# Fitting a nanobody to a DUF6881 domain

A tryptophan on a strand of the DUF6881 domain-containing protein from Ponticaulis sp. marks the site studied here, with hydrophobic side chains and acidic loops nearby. All structures and outcomes below are computed, and none has been confirmed by experiment.

Target sequence: MADYLAVSWRHDFEEEPDLIYYEVQEDSSVTRMVEHFKDGALVRDNLELATAREDSETPLTCLCGGQFPAADKIDQVMKPPQFDVKPIAPRRFEGLFRAARNKD

Starting nanobody: QVQLAESGGGLVQPGGSLRLSCSASGGFRGIFAMGWYRQAPGKQRELVASIFRSDDDTTNYADSVKGRFTISRDNVEKRVYLEMNNLKPEDTAVYYCNAETIITDYWGQGTQVTVSS

The predicted pose of the binder on its target:
């Protein structure tokens, strides 16, 4: 059974997502994701597409081998004022994933 | 893995200085921190310095390098610098650039720093 998480990222960069949604498996592997940008754009990725890009010289975000950190590592590594992590309903994730465009 | 480019390593005498540079190639998204680790033969890789992409550029240093090393970043590009002063033989190691995202760490190939003893 997968967990679905929303990660808020507070920053002033124009080119970085401000919300990232993850589908996290029981082994902590991330199999799907959606990036939300400040202009409202949604960009999705999944492990199949990420694996196909792995042969590329310039991977944008590598989902292959990606692991969602354990709660204690989050507190140590991702300083709370910059990041916030909350669970979301599976149906909410599916709606976001379906609405997003593919990461090229 | 080869998406981080390090430069600036080399051979230097004790008391000397070196400046390391690392850049993440274009297209990387989600990097919230960059830094430098080092590994001497037979030892575990250890953090040297890290810097967060934040308004105040929060930094973290290993105790052994505080006051001698300075990490900084370029505001426009995903690039970090490590200014190493008053180098000692125990600083001899391969220095690795690291870039952190929420789910994946990226590593450079490493650059050798040798402080002659």
């Amino acid at each position: 059974m997968a967990d679905y998480l929303a990660v808020s990222w507070r920053h002033d960069f124009e080119e970085e997502p401000d919300l990232i949604y993850y589908e996290v498996q029981e082994d902590s592997s991330v199999t799907r994701m959606v990036e939300h940008f400040k202009d409202g754009a949604l960009v999705r990725d999944n492990l199949e597409l990420a694996t196909a890009r792995e042969d590329s010289e310039t991977p944008l975000t590598c989902l292959c081998g990606g692991q969602f950190p354990a709660a204690d590592k989050i507190d140590q590594v991702m300083k709370p004022p910059q990041f916030d992590v909350k669970p979301i309903a599976p149906r909410r994730f599916e709606g976001l994933f379906r609405a997003a465009r593919n990461k090229d | 893995q080869v998406q981080l480019a390090e430069s600036g390593g080399g051979l230097v005498q004790p008391g000397g200085s070196l400046r390391l540079s690392c850049s993440a190639s274009g297209g990387f998204r989600g990097i919230f921190a960059m830094g430098w680790y080092r590994q001497a033969p037979g030892k575990q890789r250890e953090l040297v310095a890290s810097i967060f992409r934040s308004d105040d550029d929060t930094t973290n240093y290993a105790d052994s390098v505080k006051g001698r090393f300075t990490i900084s970043r370029d505001n426009v590009e995903k690039r970090v610098y490590l200014e190493m002063n008053n180098l000692k033989p125990e600083d001899t190691a391969v220095y690795y650039c690291n870039a952190e995202t929420i789910i994946t760490d990226y590593w450079g190939q490493g650059t050798q720093v040798t402080v002659s003893s």

Numbering is sequential along each chain, not an antibody scheme. Substituted residues belong to the binder, and the partners they touch belong to the target. The starting nanobody is the initial running best.

## CDR2 and its neighbors

Phe52 grazes target Val77, and Thr58 has no steady partner. What is the verdict on Phe52Tyr + Thr58Arg?

Predicted to be beneficial, so both carry forward. Tyr52 packs on Val77 and hydrogen-bonds to its backbone, while Arg58 brushes Lys79 and Gln82. The added hydroxyl plausibly helps anchor the loop, though neither substitution is tested alone.

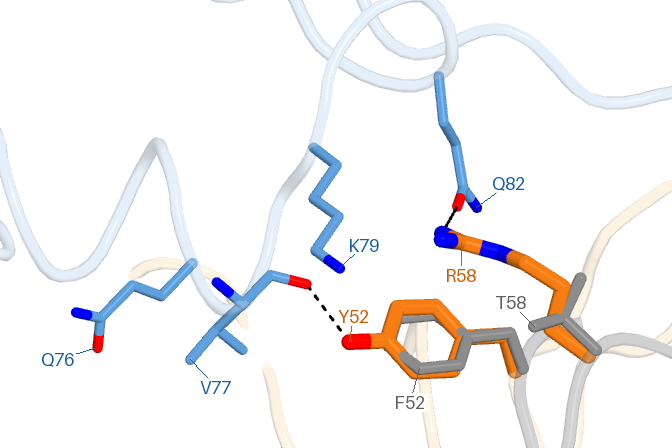
Phe52Tyr + Thr58Arg beside target Gln76, Val77, Lys79 and Gln82, with old side chains gray, new ones orange and target residues blue. Only one of the repeated predictions is pictured each time, with dashes for its possible hydrogen bonds; the text goes by what most predictions agree on, which may be fewer bonds.

Ile31 lightly touches target Trp9 and Glu16, while Arg53 packs on Phe13 and forms salt bridges with Glu15 and Glu16. True or false: Ile31Asn + Arg53Phe would favor binding relative to the running best.

False; predicted binding is far worse, and the binder cannot be placed reliably. Removing a positive charge from an acidic loop is a likely cause, although Asn31 may contribute.

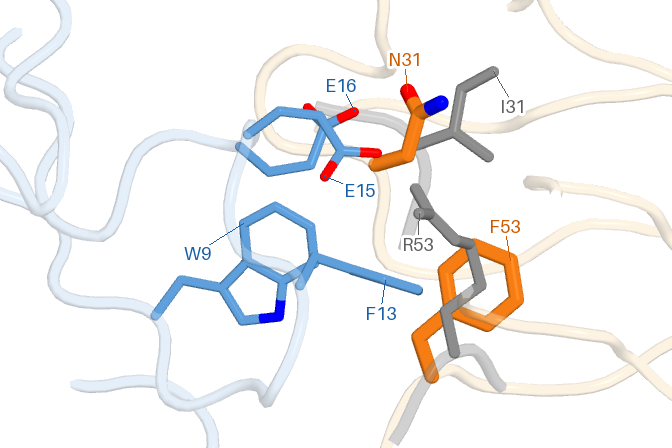
Ile31Asn + Arg53Phe near target Trp9, Phe13, Glu15 and Glu16.

## The hydrophobic patch around target Trp9

Phe32 rests on target Trp9, Val77, Met78 and Phe83, and Asp55 sits near the like-charged Asp12. Does Phe32Gly + Asp55Gly improve on the running best?

No, predicted binding declines sharply. The binder shifts, Gly32 makes only a backbone hydrogen bond to Gln82, and Gly55 skims Asp12. Uncovering the hydrophobic patch probably costs more than any relief from repulsion.

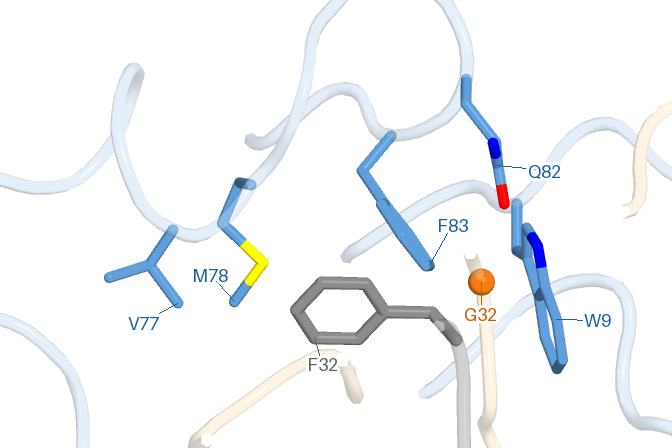
Phe32Gly beside target Trp9, Val77, Met78, Gln82 and Phe83.

Next to Phe32 on that patch, Ile102 in CDR3 contacts target Val7, Tyr22, Phe68, Pro69, Met78 and Phe83. What is the verdict on Phe32Leu + Ile102Leu?

Detrimental in the prediction. Leu32 keeps only Trp9 and Phe83, and Leu102 loses Met78 and Phe83. Leucine branches farther from the backbone than isoleucine, so shape may matter as well as hydrophobicity.

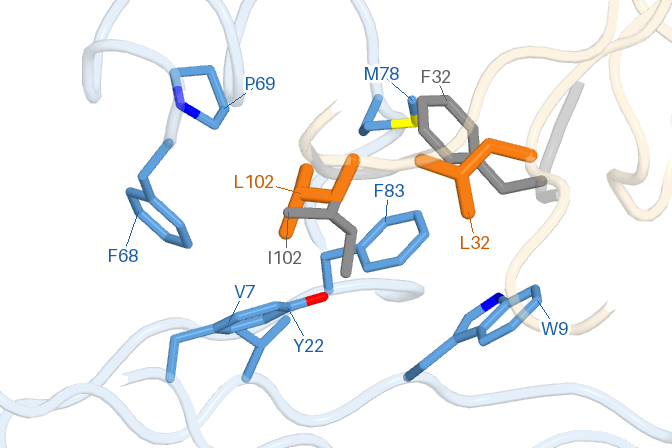
Phe32Leu + Ile102Leu among target Val7, Trp9, Tyr22, Met78 and Phe83.

Phe32 still covers the patch, and Thr104 just reaches target Gly66. True or false: Phe32Ile + Thr104Asn would favor binding.

True, by prediction, and this variant becomes the running best. Ile32 retains Trp9, Val77 and Phe83, while Asn104 lies lightly along the loop from Cys62 to Gly66. Binder Tyr52 gains a hydrogen bond to the Gln76 backbone. An aromatic ring seems unnecessary at position 32, but the credit cannot be divided.

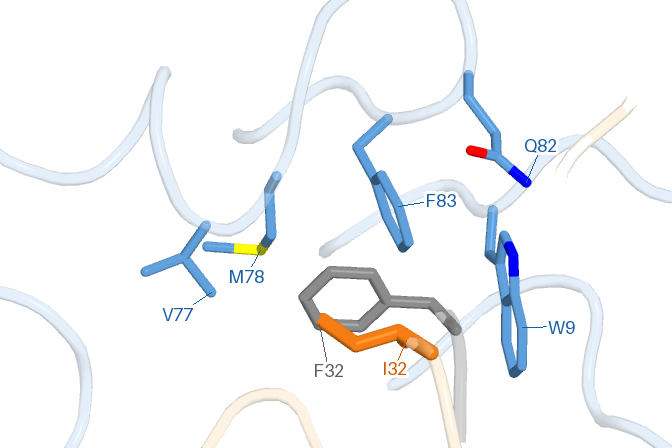
Phe32Ile beside target Trp9, Val77, Met78 and Phe83.

## CDR1 between the acidic edge and the patch

Gly30 hydrogen-bonds through its backbone to target Glu16, and Ile102 packs on Tyr22, Phe68, Pro69 and Met78. Compared with the running best, does Gly30Tyr + Ile102Val bind better?

No, it is predicted to do far worse, and no dependable pose emerges. A bulky ring may disturb CDR1, or the shorter valine may underfill its pocket.

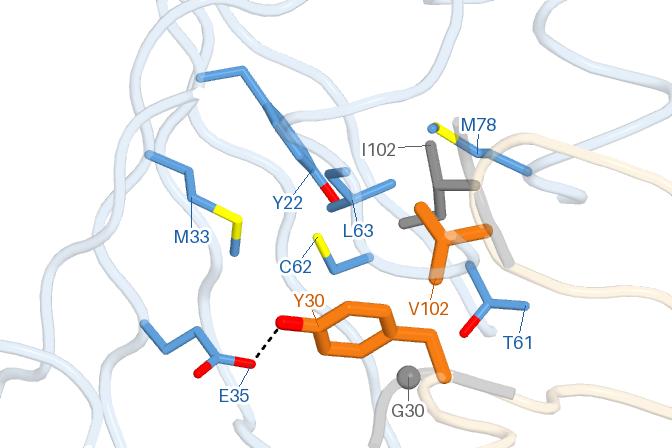
Gly30Tyr + Ile102Val near target Tyr22, Met33, Glu35, Leu63 and Met78.

Phe28 brushes target Glu16 and Cys62, Gly30 bonds to Glu16, and Thr101 has no regular partner. What is the verdict on Phe28Ile + Gly30Arg + Thr101Arg?

Computed to be detrimental. Arg30 keeps the backbone bond, packs on Pro17 and Ile20, and pairs with Glu35, but Ile28 loses contact and Arg101 only grazes Cys62. Binder Ile103 loses its backbone hydrogen bond with Gln67, which may outweigh the new salt bridge.

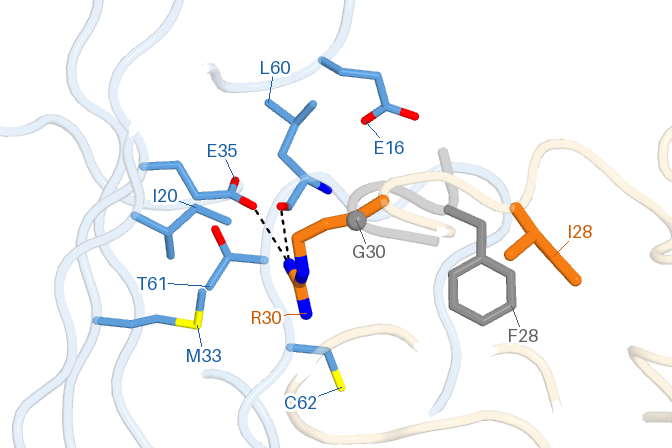
Phe28Ile + Gly30Arg near target Glu16, Ile20, Glu35 and Cys62.

Ile32 touches target Trp9, Val77 and Phe83, while Thr101 remains free. True or false: Ile32Val + Thr101Arg would favor binding.

False; it is expected to disfavor binding strongly. Val32 gives up Val77. Arg101 packs on Leu60 and Thr61 and bonds to the backbones of Leu60 and Cys62, yet binder Ile103 stops packing on Gln67 and Phe68. The long arginine may unsettle CDR3.

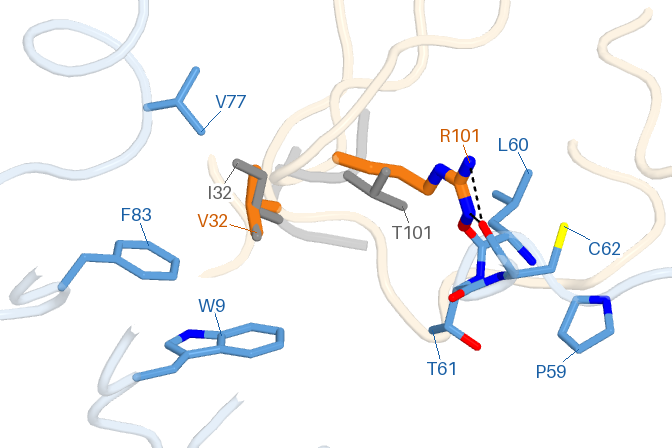
Ile32Val + Thr101Arg beside target Trp9, Leu60, Thr61, Cys62 and Phe83.

Gly30 holds target Glu16, Ile32 sits on the patch, and Asp56 makes no lasting contact. Does Gly30Arg + Ile32Val + Asp56Ser improve on the running best?

No, modelled binding declines. Arg30 forms salt bridges with Glu16 and Glu35 and packs on Pro17 and Phe37, but binder Arg29 loses Glu35 and Phe37. Val32 again misses Val77, and Ser56 finds no partner. One arginine seems largely to take over the other's job.

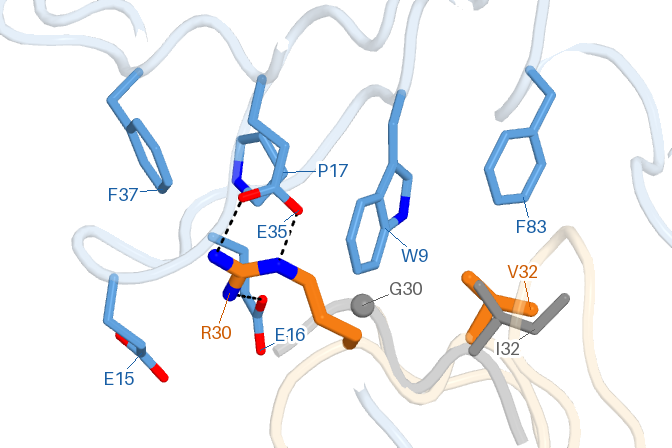
Gly30Arg + Ile32Val near target Trp9, Glu16, Pro17, Glu35 and Phe37.

Phe28 skims target Glu16 and Cys62, Ile32 packs around Trp9, and Thr101 is unengaged. What is the verdict on Phe28Ile + Ile32Val + Thr101Arg?

The prediction is detrimental. Ile28 has no steady partner, Val32 keeps Trp9 and Phe83, and Arg101 brushes Cys62 and Leu63. Adding Phe28Ile softens the loss seen with the other two substitutions, for reasons the contacts leave unclear.

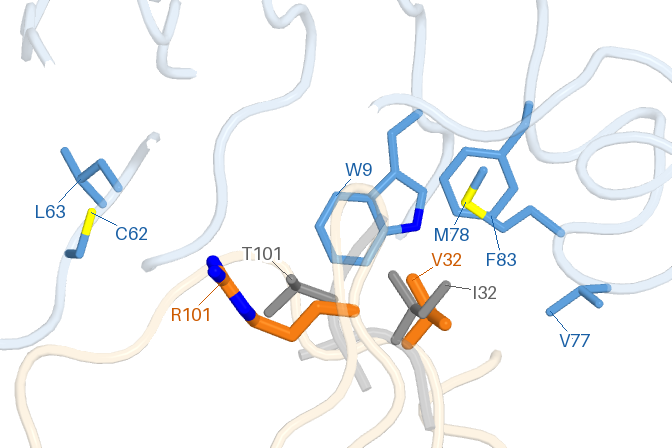
Ile32Val + Thr101Arg near target Trp9, Cys62, Leu63, Val77 and Phe83.

## The CDR3 pocket and the flanking charges

Ile32 covers the patch. Ile103 packs on target Tyr22, Val30, Leu63, Gly66, Gln67 and Phe68, with a backbone hydrogen bond to Gln67. True or false: Ile32Phe + Ile103Thr would favor binding.

False; predicted binding is worse. Phe32 has the same partners as Ile32. Thr103 keeps the backbone bond but loses Val30, Leu63 and Phe68, suggesting that a small polar side chain fills this greasy pocket poorly.

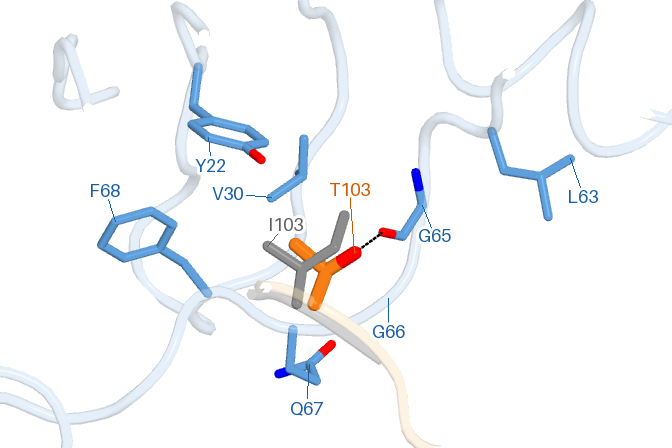
Ile103Thr among target Tyr22, Val30, Leu63, Gln67 and Phe68.

Arg29 pairs with target Glu35 and packs on Phe37, while Arg53 engages Phe13, Glu16 and Gln82. Does Arg29Tyr + Arg53Leu bind better than the running best?

No, computed binding falls steeply. The pose moves, Tyr29 lands on Met33 and Cys62, and Leu53 keeps only Phe13. Both salt bridges vanish, so the acidic edge probably needs positive partners.

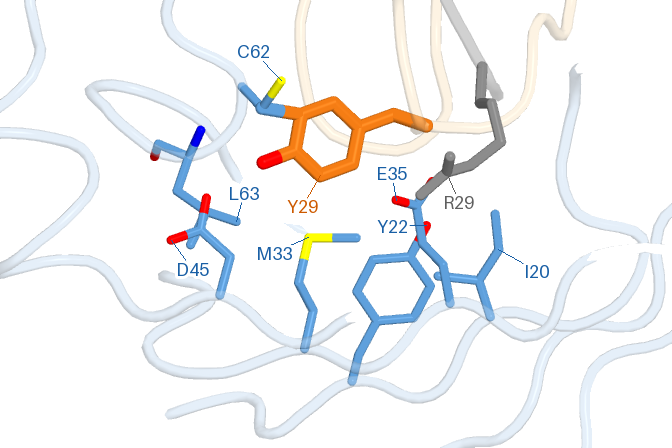
Arg29Tyr near target Met33, Glu35 and Cys62, with the old binder laid onto the new pose.

Gly30 bonds to target Glu16, Ile32 contacts Trp9, Val77 and Phe83, and Glu100 has no steady partner. What is the verdict on Gly30Arg + Ile32Val + Glu100Ala?

Predicted to be beneficial, making this the running best. In a shifted pose, Arg30 pairs with Glu16 and Glu35, Val32 packs on Trp9, Met78 and Phe83, and Ala100 grazes Lys73 and Met78. Binder Leu47, in the framework, reaches Gln76.

The first two substitutions fared worse alongside Asp56Ser, so the difference lies in Glu100Ala, in keeping Asp56, or both. Removing a charged side chain near Met78 may let the binder settle more snugly.

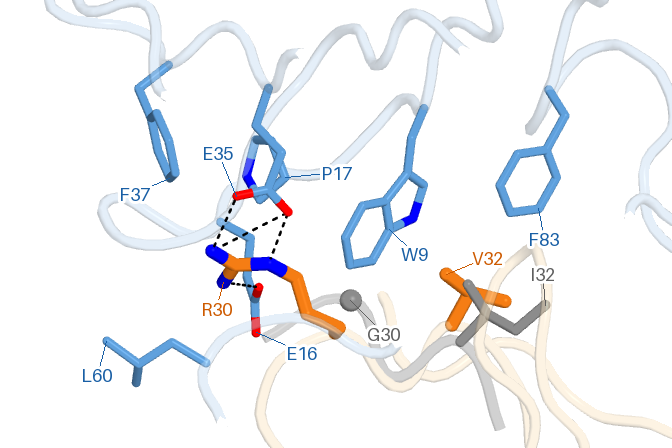
Gly30Arg + Ile32Val beside target Trp9, Glu16, Pro17, Glu35, Phe37 and Phe83.

## Around target Glu16 and Cys62

Phe28 lightly touches target Glu16, and Thr101 now packs on Cys62. True or false: Phe28Tyr + Thr101Val would favor binding.

False; the prediction is much worse. Tyr28 still grazes Glu16, and Val101 keeps Cys62 while adding a backbone bond to Lys73. Binder Ile102 loses Val7 and Ile20, which may matter, but the contacts hardly explain so large a drop.

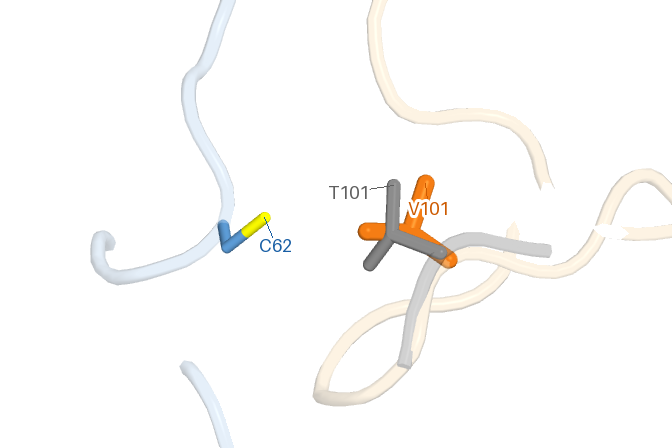
Thr101Val beside target Cys62.

Arg30 bridges target Glu16 and Glu35 and packs on Pro17 and Phe37, while Asp56 brushes Gln82. Does Arg30Phe + Asp56Gln improve on the running best?

No, predicted binding declines greatly, with no trustworthy pose. Phenylalanine cannot pair with either glutamate, a likely explanation, though Gln56 may share responsibility.

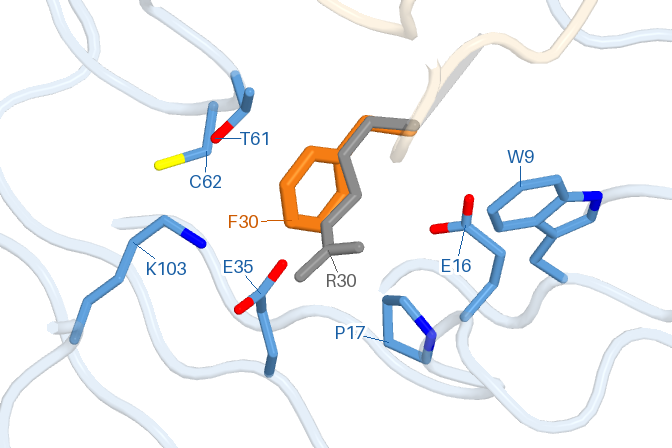
Arg30Phe near target Glu16, Pro17, Glu35 and Lys103.

Arg30 holds those same glutamates, close to the like-charged target Lys103, and Thr101 rests on Cys62. What is the verdict on Arg30Tyr + Thr101Leu?

Strongly detrimental, as modelled. Tyr30 hydrogen-bonds to Glu35 and Lys103 and packs on Pro17, Pro59 and Leu60, while Leu101 only skims Leu60. Binder Arg29 picks up Glu16, but binder Tyr52 loses Gln82 and Phe83. The new contacts apparently fail to offset lost charge pairing and looser packing.

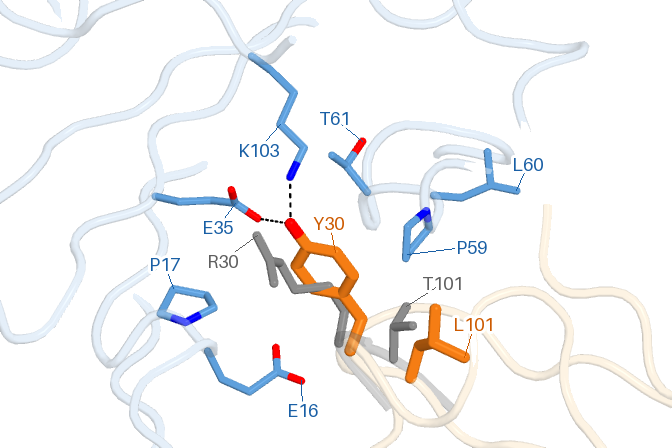
Arg30Tyr + Thr101Leu near target Glu16, Pro17, Glu35, Leu60 and Lys103.

## What the target wants

The best design carries Gly30Arg + Phe32Val + Phe52Tyr + Thr58Arg + Glu100Ala + Thr104Asn. Its interface is modelled confidently, and its predicted binding is far better than the starting nanobody's.

Final nanobody: QVQLAESGGGLVQPGGSLRLSCSASGGFRRIVAMGWYRQAPGKQRELVASIYRSDDDRTNYADSVKGRFTISRDNVEKRVYLEMNNLKPEDTAVYYCNAATIINDYWGQGTQVTVSS

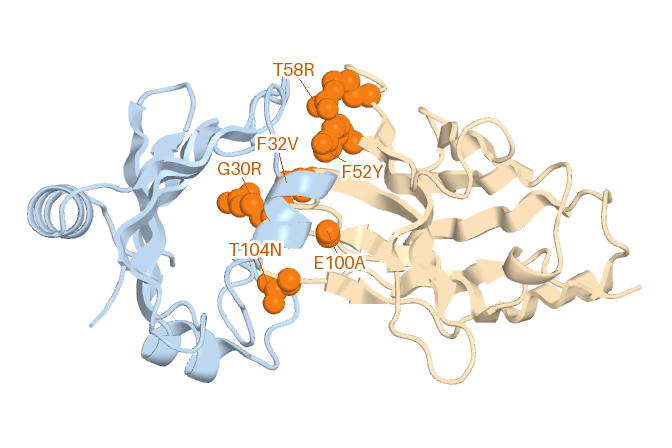
The whole final complex, with the target pale blue, the binder pale orange and side chains that differ from the start as orange spheres.

The predictions favor a hydrophobic center. Binder Ile102 covers target Val7, Ile20, Tyr22 and Phe83, while binder Ile103 fills the pocket by Leu63 and Phe68 and bonds to the Gln67 backbone. Position 32 suits a branched hydrophobic residue against Trp9, with valine favored only in the combination that includes Ala100.

Around that center, they favor arginine at 53 for target Glu16, an arginine in CDR1 for Glu35, and tyrosine at 52 for the Val77 backbone. Binder Asp105 adds a salt bridge with Lys73.

They argue against glycine at 32, aromatic rings at 30, uncharged replacements for Arg53, and changes to Thr101, Ile102 or Ile103. Each of these was tried only alongside other substitutions, so they are trends rather than isolated effects.